# Fitting an antibody to an excisionase-family DNA-binding protein

The surface this antibody covers has two parts: a helical face with exposed aromatic side chains, and a neighbouring patch of strand and loop rich in positive charge. It belongs to an excisionase-family DNA-binding protein from Caldicellulosiruptor. Every structure and outcome here comes from computation, and none from measurement.

Target sequence: MENKKAYTVQEAAKLLSLGKTTIYELIWQNKLKHIKIGRKIIIPETAIQEFIVANTKTNKEWKEEEWNVSIKK

Starting antibody, heavy and light variable domains: VH: QVQLVQSGAEVKKPGASVKVSCKASGYTFTDHDMHWVRQAPGQRPEWMGWIGIADGKTKYSQKFQDRVNLTRDTSASTVFMELINLRFEDTAIYYCIRDFDGGPWGQGTLVTVSS VL: EIVLTQSPLSLPVTLGQPASISCRSSQDYEDGDLALFLNWFQQRPGQSPRRLIYKGSNRDSGVPDRFSGSGSGTDFTLRISRVEAEDIGVYYCMQSMQAPPTFGQGTRLEIK

Co-folded model of the target and the binder:
Amino acid sequence: MENKKAYTVQEAAKLLSLGKTTIYELIWQNKLKHIKIGRKIIIPETAIQEFIVANTKTNKEWKEEEWNVSIKK
Amino acid sequence: QVQLVQSGAEVKKPGASVKVSCKASGYTFTDHDMHWVRQAPGQRPEWMGWIGIADGKTKYSQKFQDRVNLTRDTSASTVFMELINLRFEDTAIYYCIRDFDGGPWGQGTLVTVSS
Amino acid sequence: EIVLTQSPLSLPVTLGQPASISCRSSQDYEDGDLALFLNWFQQRPGQSPRRLIYKGSNRDSGVPDRFSGSGSGTDFTLRISRVEAEDIGVYYCMQSMQAPPTFGQGTRLEIK
Repeated sequence: MENKKAYTVQEAAKLLSLGKTTIYELIWQNKLKHIKIGRKIIIPETAIQEFIVANTKTNKEWKEEEWNVSIKK
Repeated sequence: QVQLVQSGAEVKKPGASVKVSCKASGYTFTDHDMHWVRQAPGQRPEWMGWIGIADGKTKYSQKFQDRVNLTRDTSASTVFMELINLRFEDTAIYYCIRDFDGGPWGQGTLVTVSS
Repeated sequence: EIVLTQSPLSLPVTLGQPASISCRSSQDYEDGDLALFLNWFQQRPGQSPRRLIYKGSNRDSGVPDRFSGSGSGTDFTLRISRVEAEDIGVYYCMQSMQAPPTFGQGTRLEIK
């Protein structure tokens, strides 16, 4: 792991294996903490770790629920 | 099919309150969020607020934050928008909208404020 | 707050001819990310707005392919390749990147 303490939206997206739009949505929803300085958004390392901890759950249940909704359509 | 069905039109006096409902169907209610927007006659739409359905967290426009309250009833798949201390300029069509990318929209609820 | 400025505000067109509507943002975040959250809506007379284009250039389900969205940075365009009578209405751009979400002033498209 790099010694980096803060990340851009693009860097956070890459680190979490998510799209940039998903990062912005998580920030909107108050699910991913951030620092806003003018037009710049910075995501602290601690925010990344807190996000991972808060959302480390049984992906099988989440994935099956979302998958089943899609299939039924 | 995804549907957002809003409560019917309302006529109110200045100083009163209105509570508009938006019932969702055709999707897992708690997997998506809800925005509220209003459109006064001849004007562009104006965002009022947002509610996270899963956790009930809200964000409000600075213009409305002292007068709007968003709630939801997950057992009824329904979001409520309450606007208090109504003024003549609050006359508008009020819409619920699912998710961040602006769709789908409810059919709209006309709220008329007149003395 | 991000201000969206549309031009023209009134757009008379001849049936079958192309039309273009411009939307310019007062600001963007770094690296042009506003484009990821730029949407276009059509509002026919007496109806609620209908989404045409979402997340920059994606056409919504059921939207004819004569509608397209493009742009980057702070400058965005909605194009109609061949205007039809059913296209009469007001068109809005909208950004959902930053609270508050904001709309352009609208462009009234009319058949001349």

Numbering runs sequentially along each chain. Antibody residues are marked heavy or light, and all others belong to the target.

In the starting model, W28 on the helix is surrounded by heavy H35, W47, W50, K59 and F100 and light A99 and P101. The first light-chain loop covers K20, T21 and Y24 and reaches across to K36, R39, K40 and I41. Each mutant is compared with its parent, the best design up to that point.

## D to N at heavy position 33

This substitution leaves predicted affinity diminished versus the parent. The aspartate hydrogen-bonds to Q29, whereas the mutant has no dependable modelled pose. Asparagine is similar in size but neutral, so the charged oxygens may be the better partner for Q29. The parent stays.

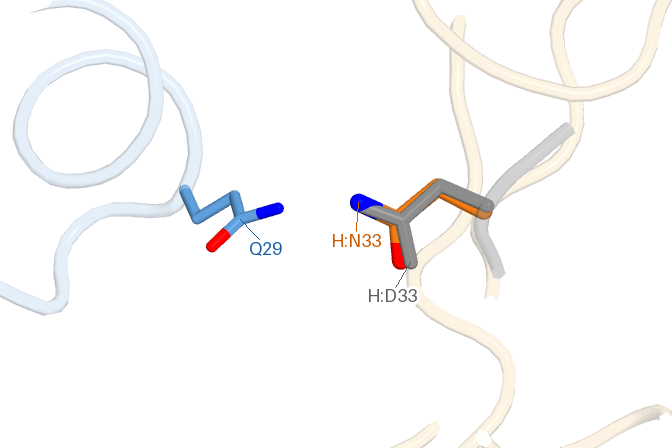
D to N at heavy 33 beside target Q29, overlaid on the parent's pose, with the old side chain gray, the new one orange and the target blue. Dashes in these pictures mark polar contacts in a single prediction; the description keeps to bonds found in a majority of the models.

## D to S at light position 28

If the binder undergoes this substitution, its complex is predicted to form less readily. Light D28 makes a backbone hydrogen bond with R39, and the serine mutant cannot be placed with confidence. The acid may help shape the loop or complement the nearby positive charge, so it remains.

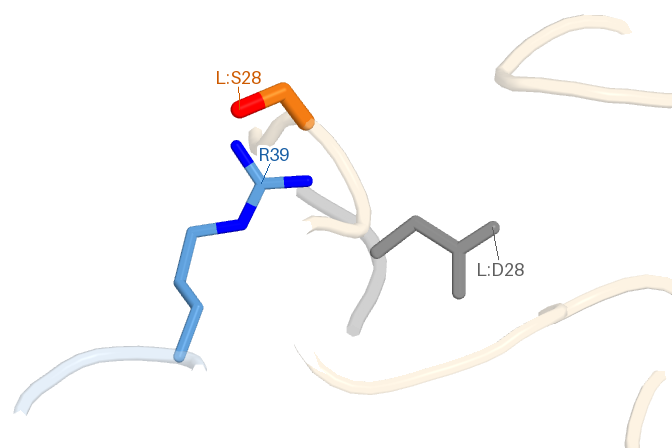
D to S at light 28 near target R39, overlaid on the parent's pose.

## D to S at light position 31

Swap in serine here and the antibody ends up a weaker predicted binder. The aspartate only grazes Q10, yet the mutant's placement is uncertain. So faint a contact does not explain the loss, though negative charge in this loop may matter. Serine is dropped.

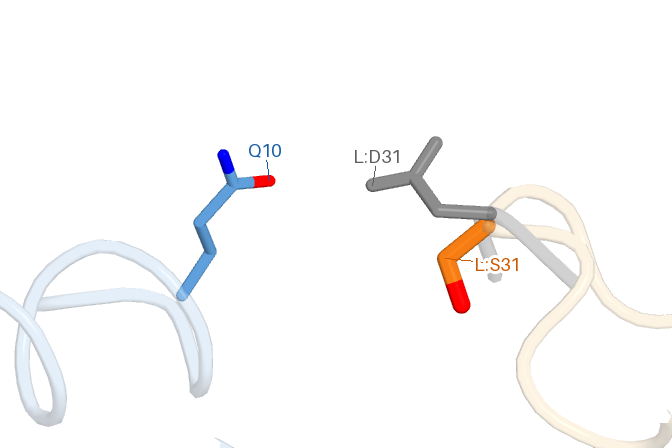
D to S at light 31 near target Q10, overlaid on the parent's pose.

## G to K at heavy position 26

Should the binder carry this lysine, its affinity is expected to hold roughly steady. Neither residue makes a lasting contact with the target. Elsewhere, light Y29 stops packing against K36, with no evident cost. The parent is unchanged.

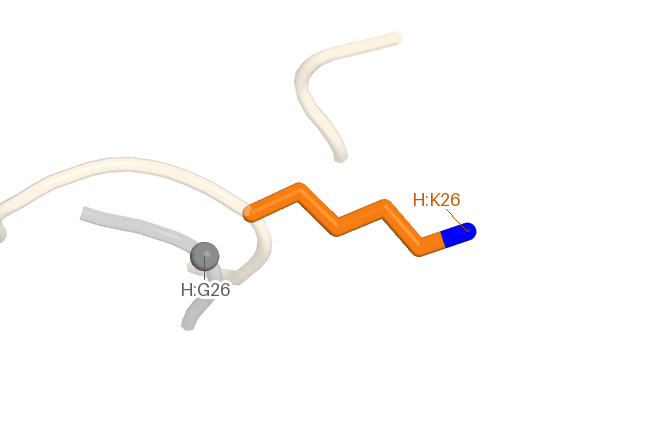
G to K at heavy 26, with no target residue close enough to draw.

## Q to E at light position 98

For predicted binding, this substitution is beneficial. The glutamine, in the third light-chain loop, only brushes W28 and K36, while glutamate forms a salt bridge with K36. The two side chains are nearly the same shape, which points to charge pairing as the gain. This mutant becomes the parent.

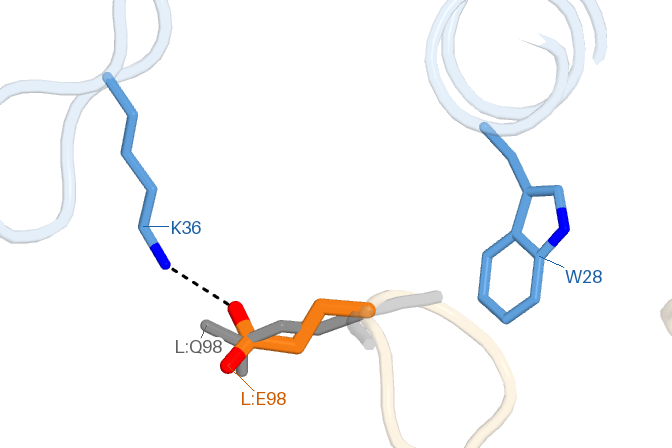
Q to E at light 98, with target W28 and K36.

## D to Y at heavy position 99 and Y to A at light position 29

With this pair, computed affinity is diminished. Heavy 99 has no persistent target contact as either residue. Light Y29 rests against Y24, K36, R39 and I41, whereas alanine just skims Y24 and R39. Losing that ring is a plausible cause, but an indirect effect of the heavy substitution cannot be excluded. Neither is kept.

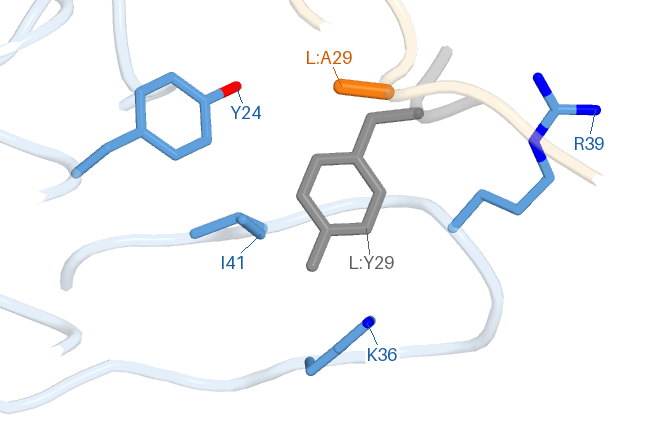
Y to A at light 29, with target Y24, K36, R39 and I41.

## L to F at light position 36

With phenylalanine here, the complex is expected to form less readily. Leucine sits against T21, but the larger ring makes only glancing contact with K20 and T21. Light E30 gains packing against R39, without making up the difference. A rigid ring seems to fit this spot less well, and leucine stays.

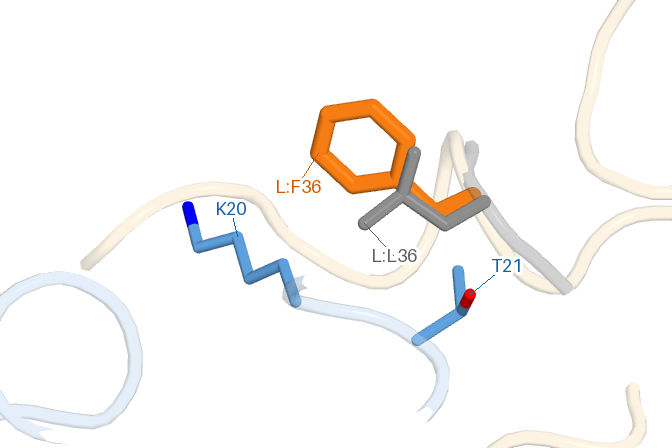
L to F at light 36, with target K20 and T21.

## F to W at light position 37

Swap in tryptophan and the model gives a weaker binder. Phenylalanine lies against T21 and Y24, and tryptophan keeps both and adds E25. The contacts do not account for the loss, although the extra bulk may strain the fit. The parent stands.

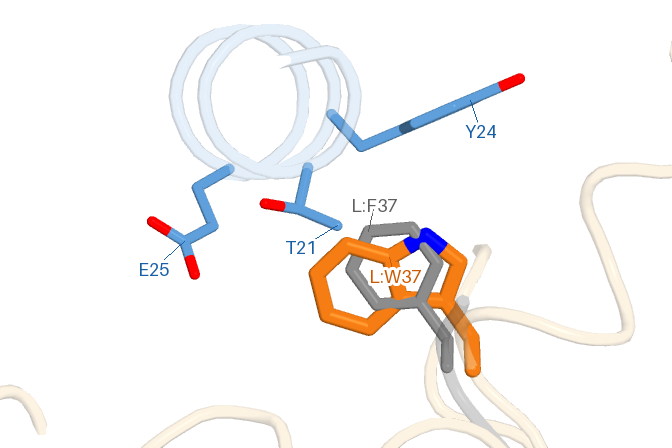
F to W at light 37, with target T21, Y24 and E25.

## Y to I at light position 29

Should the binder carry isoleucine here, its predicted affinity falls sharply. The tyrosine spans Y24, K36, R39 and I41, and the mutant has no reliable pose. Like alanine, isoleucine has no polar group, which may suit this partly charged surface poorly. It is discarded.

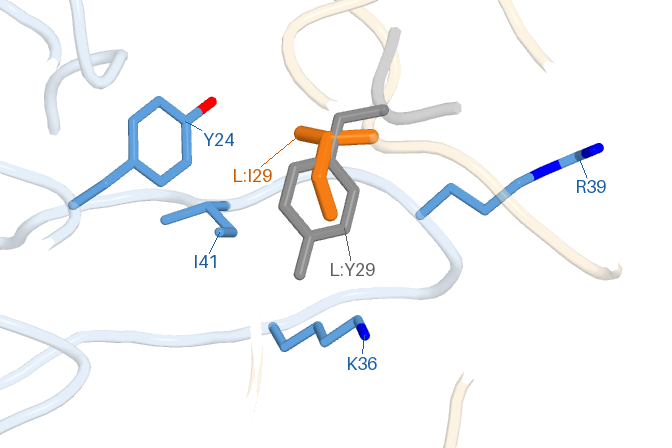
Y to I at light 29, with target Y24, K36, R39 and I41.

## D to R at light position 28 and E to V at light position 30

For modelled binding, this pair is strongly detrimental. In the parent, both residues make backbone hydrogen bonds with R39, and light E30 forms a salt bridge with K40. The mutant finds no convincing placement. Removing two acids and adding a base beside a positive patch probably causes repulsion, though the effects cannot be separated. Both acids stay.

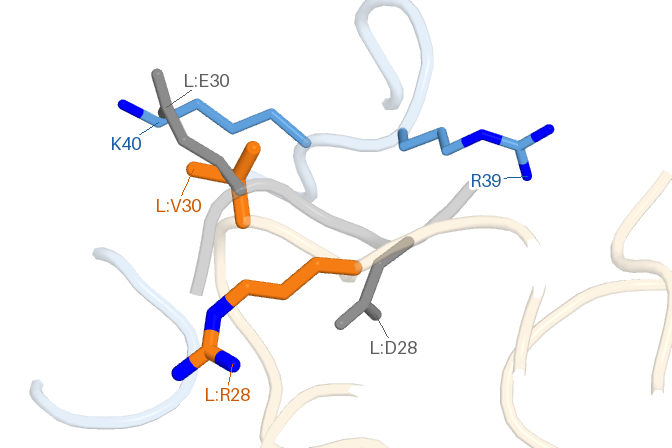
D to R at light 28 and E to V at light 30, with target R39 and K40.

## F to I at light position 37

This substitution leaves computed affinity below the parent's. Phenylalanine packs against T21 and Y24, while the isoleucine mutant's pose is unresolved. With both a larger ring and a smaller branched chain faring worse, the site appears to select for shape as well as hydrophobicity. Phenylalanine remains.

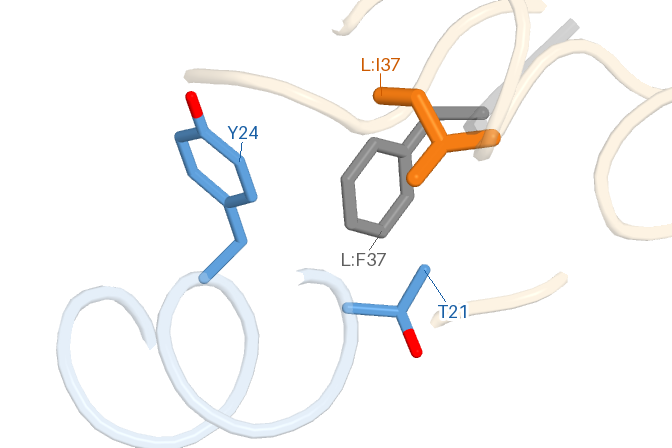
F to I at light 37, with target T21 and Y24.

## Y to N at light position 29 and D to E at light position 31

If the binder undergoes both substitutions, its complex is predicted to form more readily. Asparagine gives up the tyrosine's broad packing but hydrogen-bonds to Y24. At light 31, aspartate hardly reaches T8 and K20. Glutamate, one carbon longer, packs against T8 and V9, hydrogen-bonds to the backbone of V9 and Q10, and forms a salt bridge with K20. Nearby, light E30 gains packing with R39, and light D33 with K20.

The longer reach is an appealing explanation, but neither substitution is tested alone. Evidently light 29 can do without a ring in this setting. Both carry forward into the new parent.

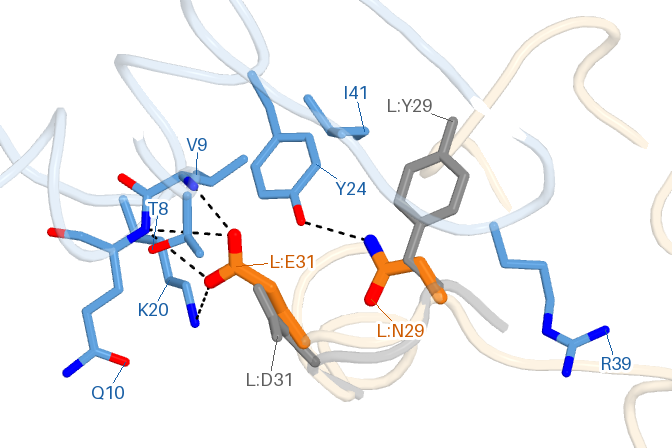
Y to N at light 29 and D to E at light 31, with target T8, V9, Q10, K20, Y24, R39 and I41.

## K to R at heavy position 57 and D to N at light position 33

Swap in these two and the antibody ends up a far weaker predicted binder. Heavy K57 only grazes Q29 and N30. Light D33 packs against K20 and Y24, with a salt bridge to the first and a hydrogen bond to the second. The mutant cannot be positioned reliably. Neutralizing that acid is the likelier cause, though the arginine may contribute. Neither is adopted.

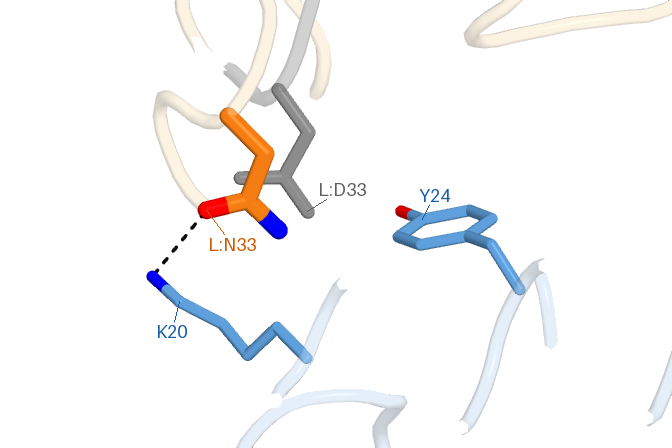
D to N at light 33, with target K20 and Y24.

## D to Y at heavy position 101 and P to Q at light position 101

Should the binder carry both, its affinity is expected to rise. Heavy D101 has no steady target contact, but tyrosine packs against E25 and hydrogen-bonds to it. Light 101 touches W28 as either proline or glutamine. Heavy F100 regains its starting contacts with E25, W28 and Q29, while light E31 loses those with T8 and Q10.

Replacing an acid near E25 with a hydrogen-bond donor makes chemical sense, although credit belongs to the pair. This mutant becomes the parent.

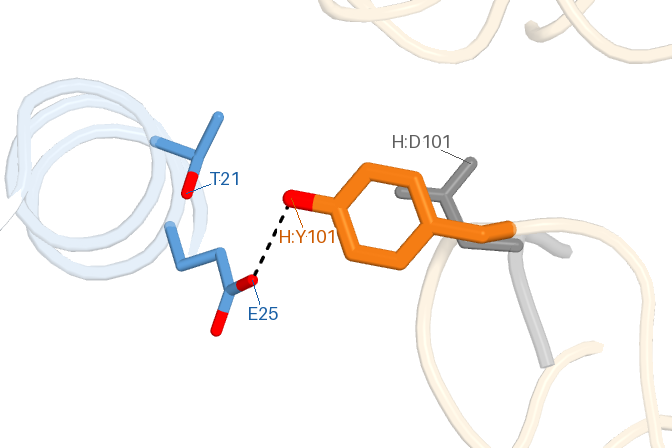
D to Y at heavy 101, with target T21 and E25.

## E to P at light position 31 and F to Y at light position 37

For predicted binding, this combination is highly detrimental. Light E31 engages V9 and K20, light F37 sits against T21 and Y24, and the mutant has no trustworthy pose. Proline removes the charge and constrains the loop, while tyrosine adds a hydroxyl at a position that seems sensitive to shape. Either could be responsible, and both are dropped.

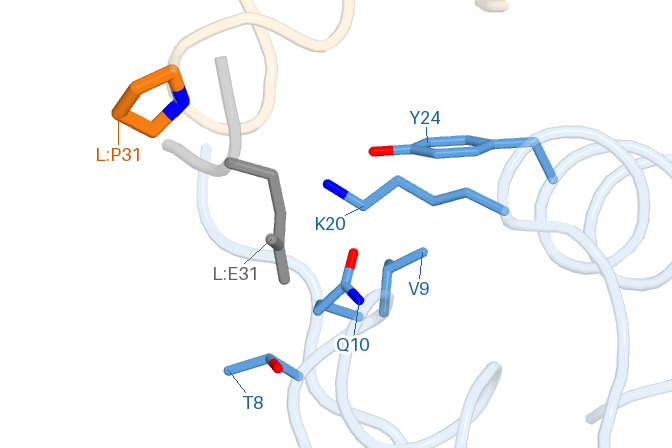
E to P at light 31, overlaid on the parent's pose, with target T8, V9, Q10, K20 and Y24.

## K to R at heavy position 59

With arginine here, predicted affinity is essentially retained. Both residues lie against W28 and hydrogen-bond to its backbone, so either long, basic side chain seems adequate. The parent keeps its lysine.

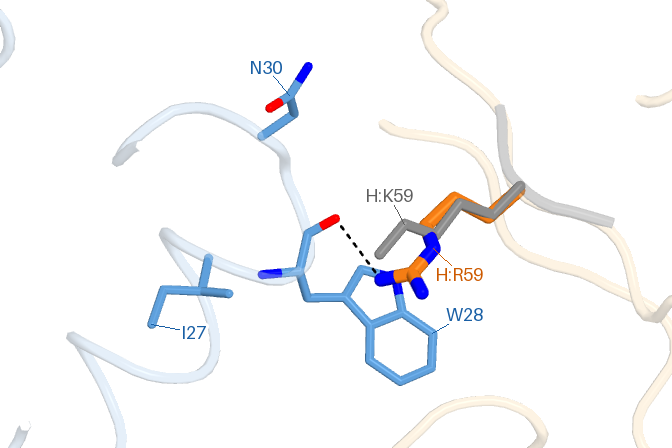
K to R at heavy 59, with target I27, W28 and N30.

## What this target wants from a binder

The best design carries five substitutions: Y to N at light 29, D to E at light 31, Q to E at light 98, P to Q at light 101 and D to Y at heavy 101. It is predicted to bind far better than the start, with moderate confidence in the modelled interface.

Final sequence: VH: QVQLVQSGAEVKKPGASVKVSCKASGYTFTDHDMHWVRQAPGQRPEWMGWIGIADGKTKYSQKFQDRVNLTRDTSASTVFMELINLRFEDTAIYYCIRDFYGGPWGQGTLVTVSS VL: EIVLTQSPLSLPVTLGQPASISCRSSQDNEEGDLALFLNWFQQRPGQSPRRLIYKGSNRDSGVPDRFSGSGSGTDFTLRISRVEAEDIGVYYCMQSMEAPQTFGQGTRLEIK

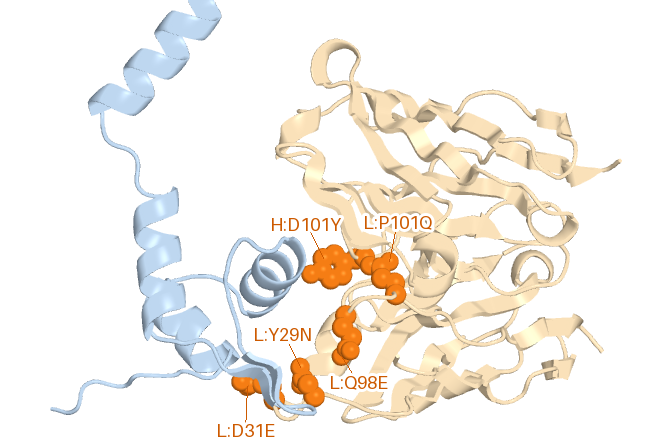
The final complex, with the target pale blue, the binder pale orange and side chains that differ from the start as orange spheres.

The predictions favor acids facing the target's basic residues: light E31 and D33 at K20, light E98 at K36, and light D28 and E30 near R39 and K40. They also favor an acid at heavy 33 for Q29.

Along the helix, the best model surrounds W28 with heavy H35, W47, W50 and F100, a long basic side chain at heavy 59, and light A99 and Q101. Leucine at light 36 and phenylalanine at light 37 cover T21, with the latter also against Y24. Light N29 and heavy Y101 supply hydrogen bonds to Y24 and E25, though each arrives as half of a pair.

The predictions argue against removing acids from the first light-chain loop, placing a nonpolar side chain at light 29, or adding bulk at light 36 and 37.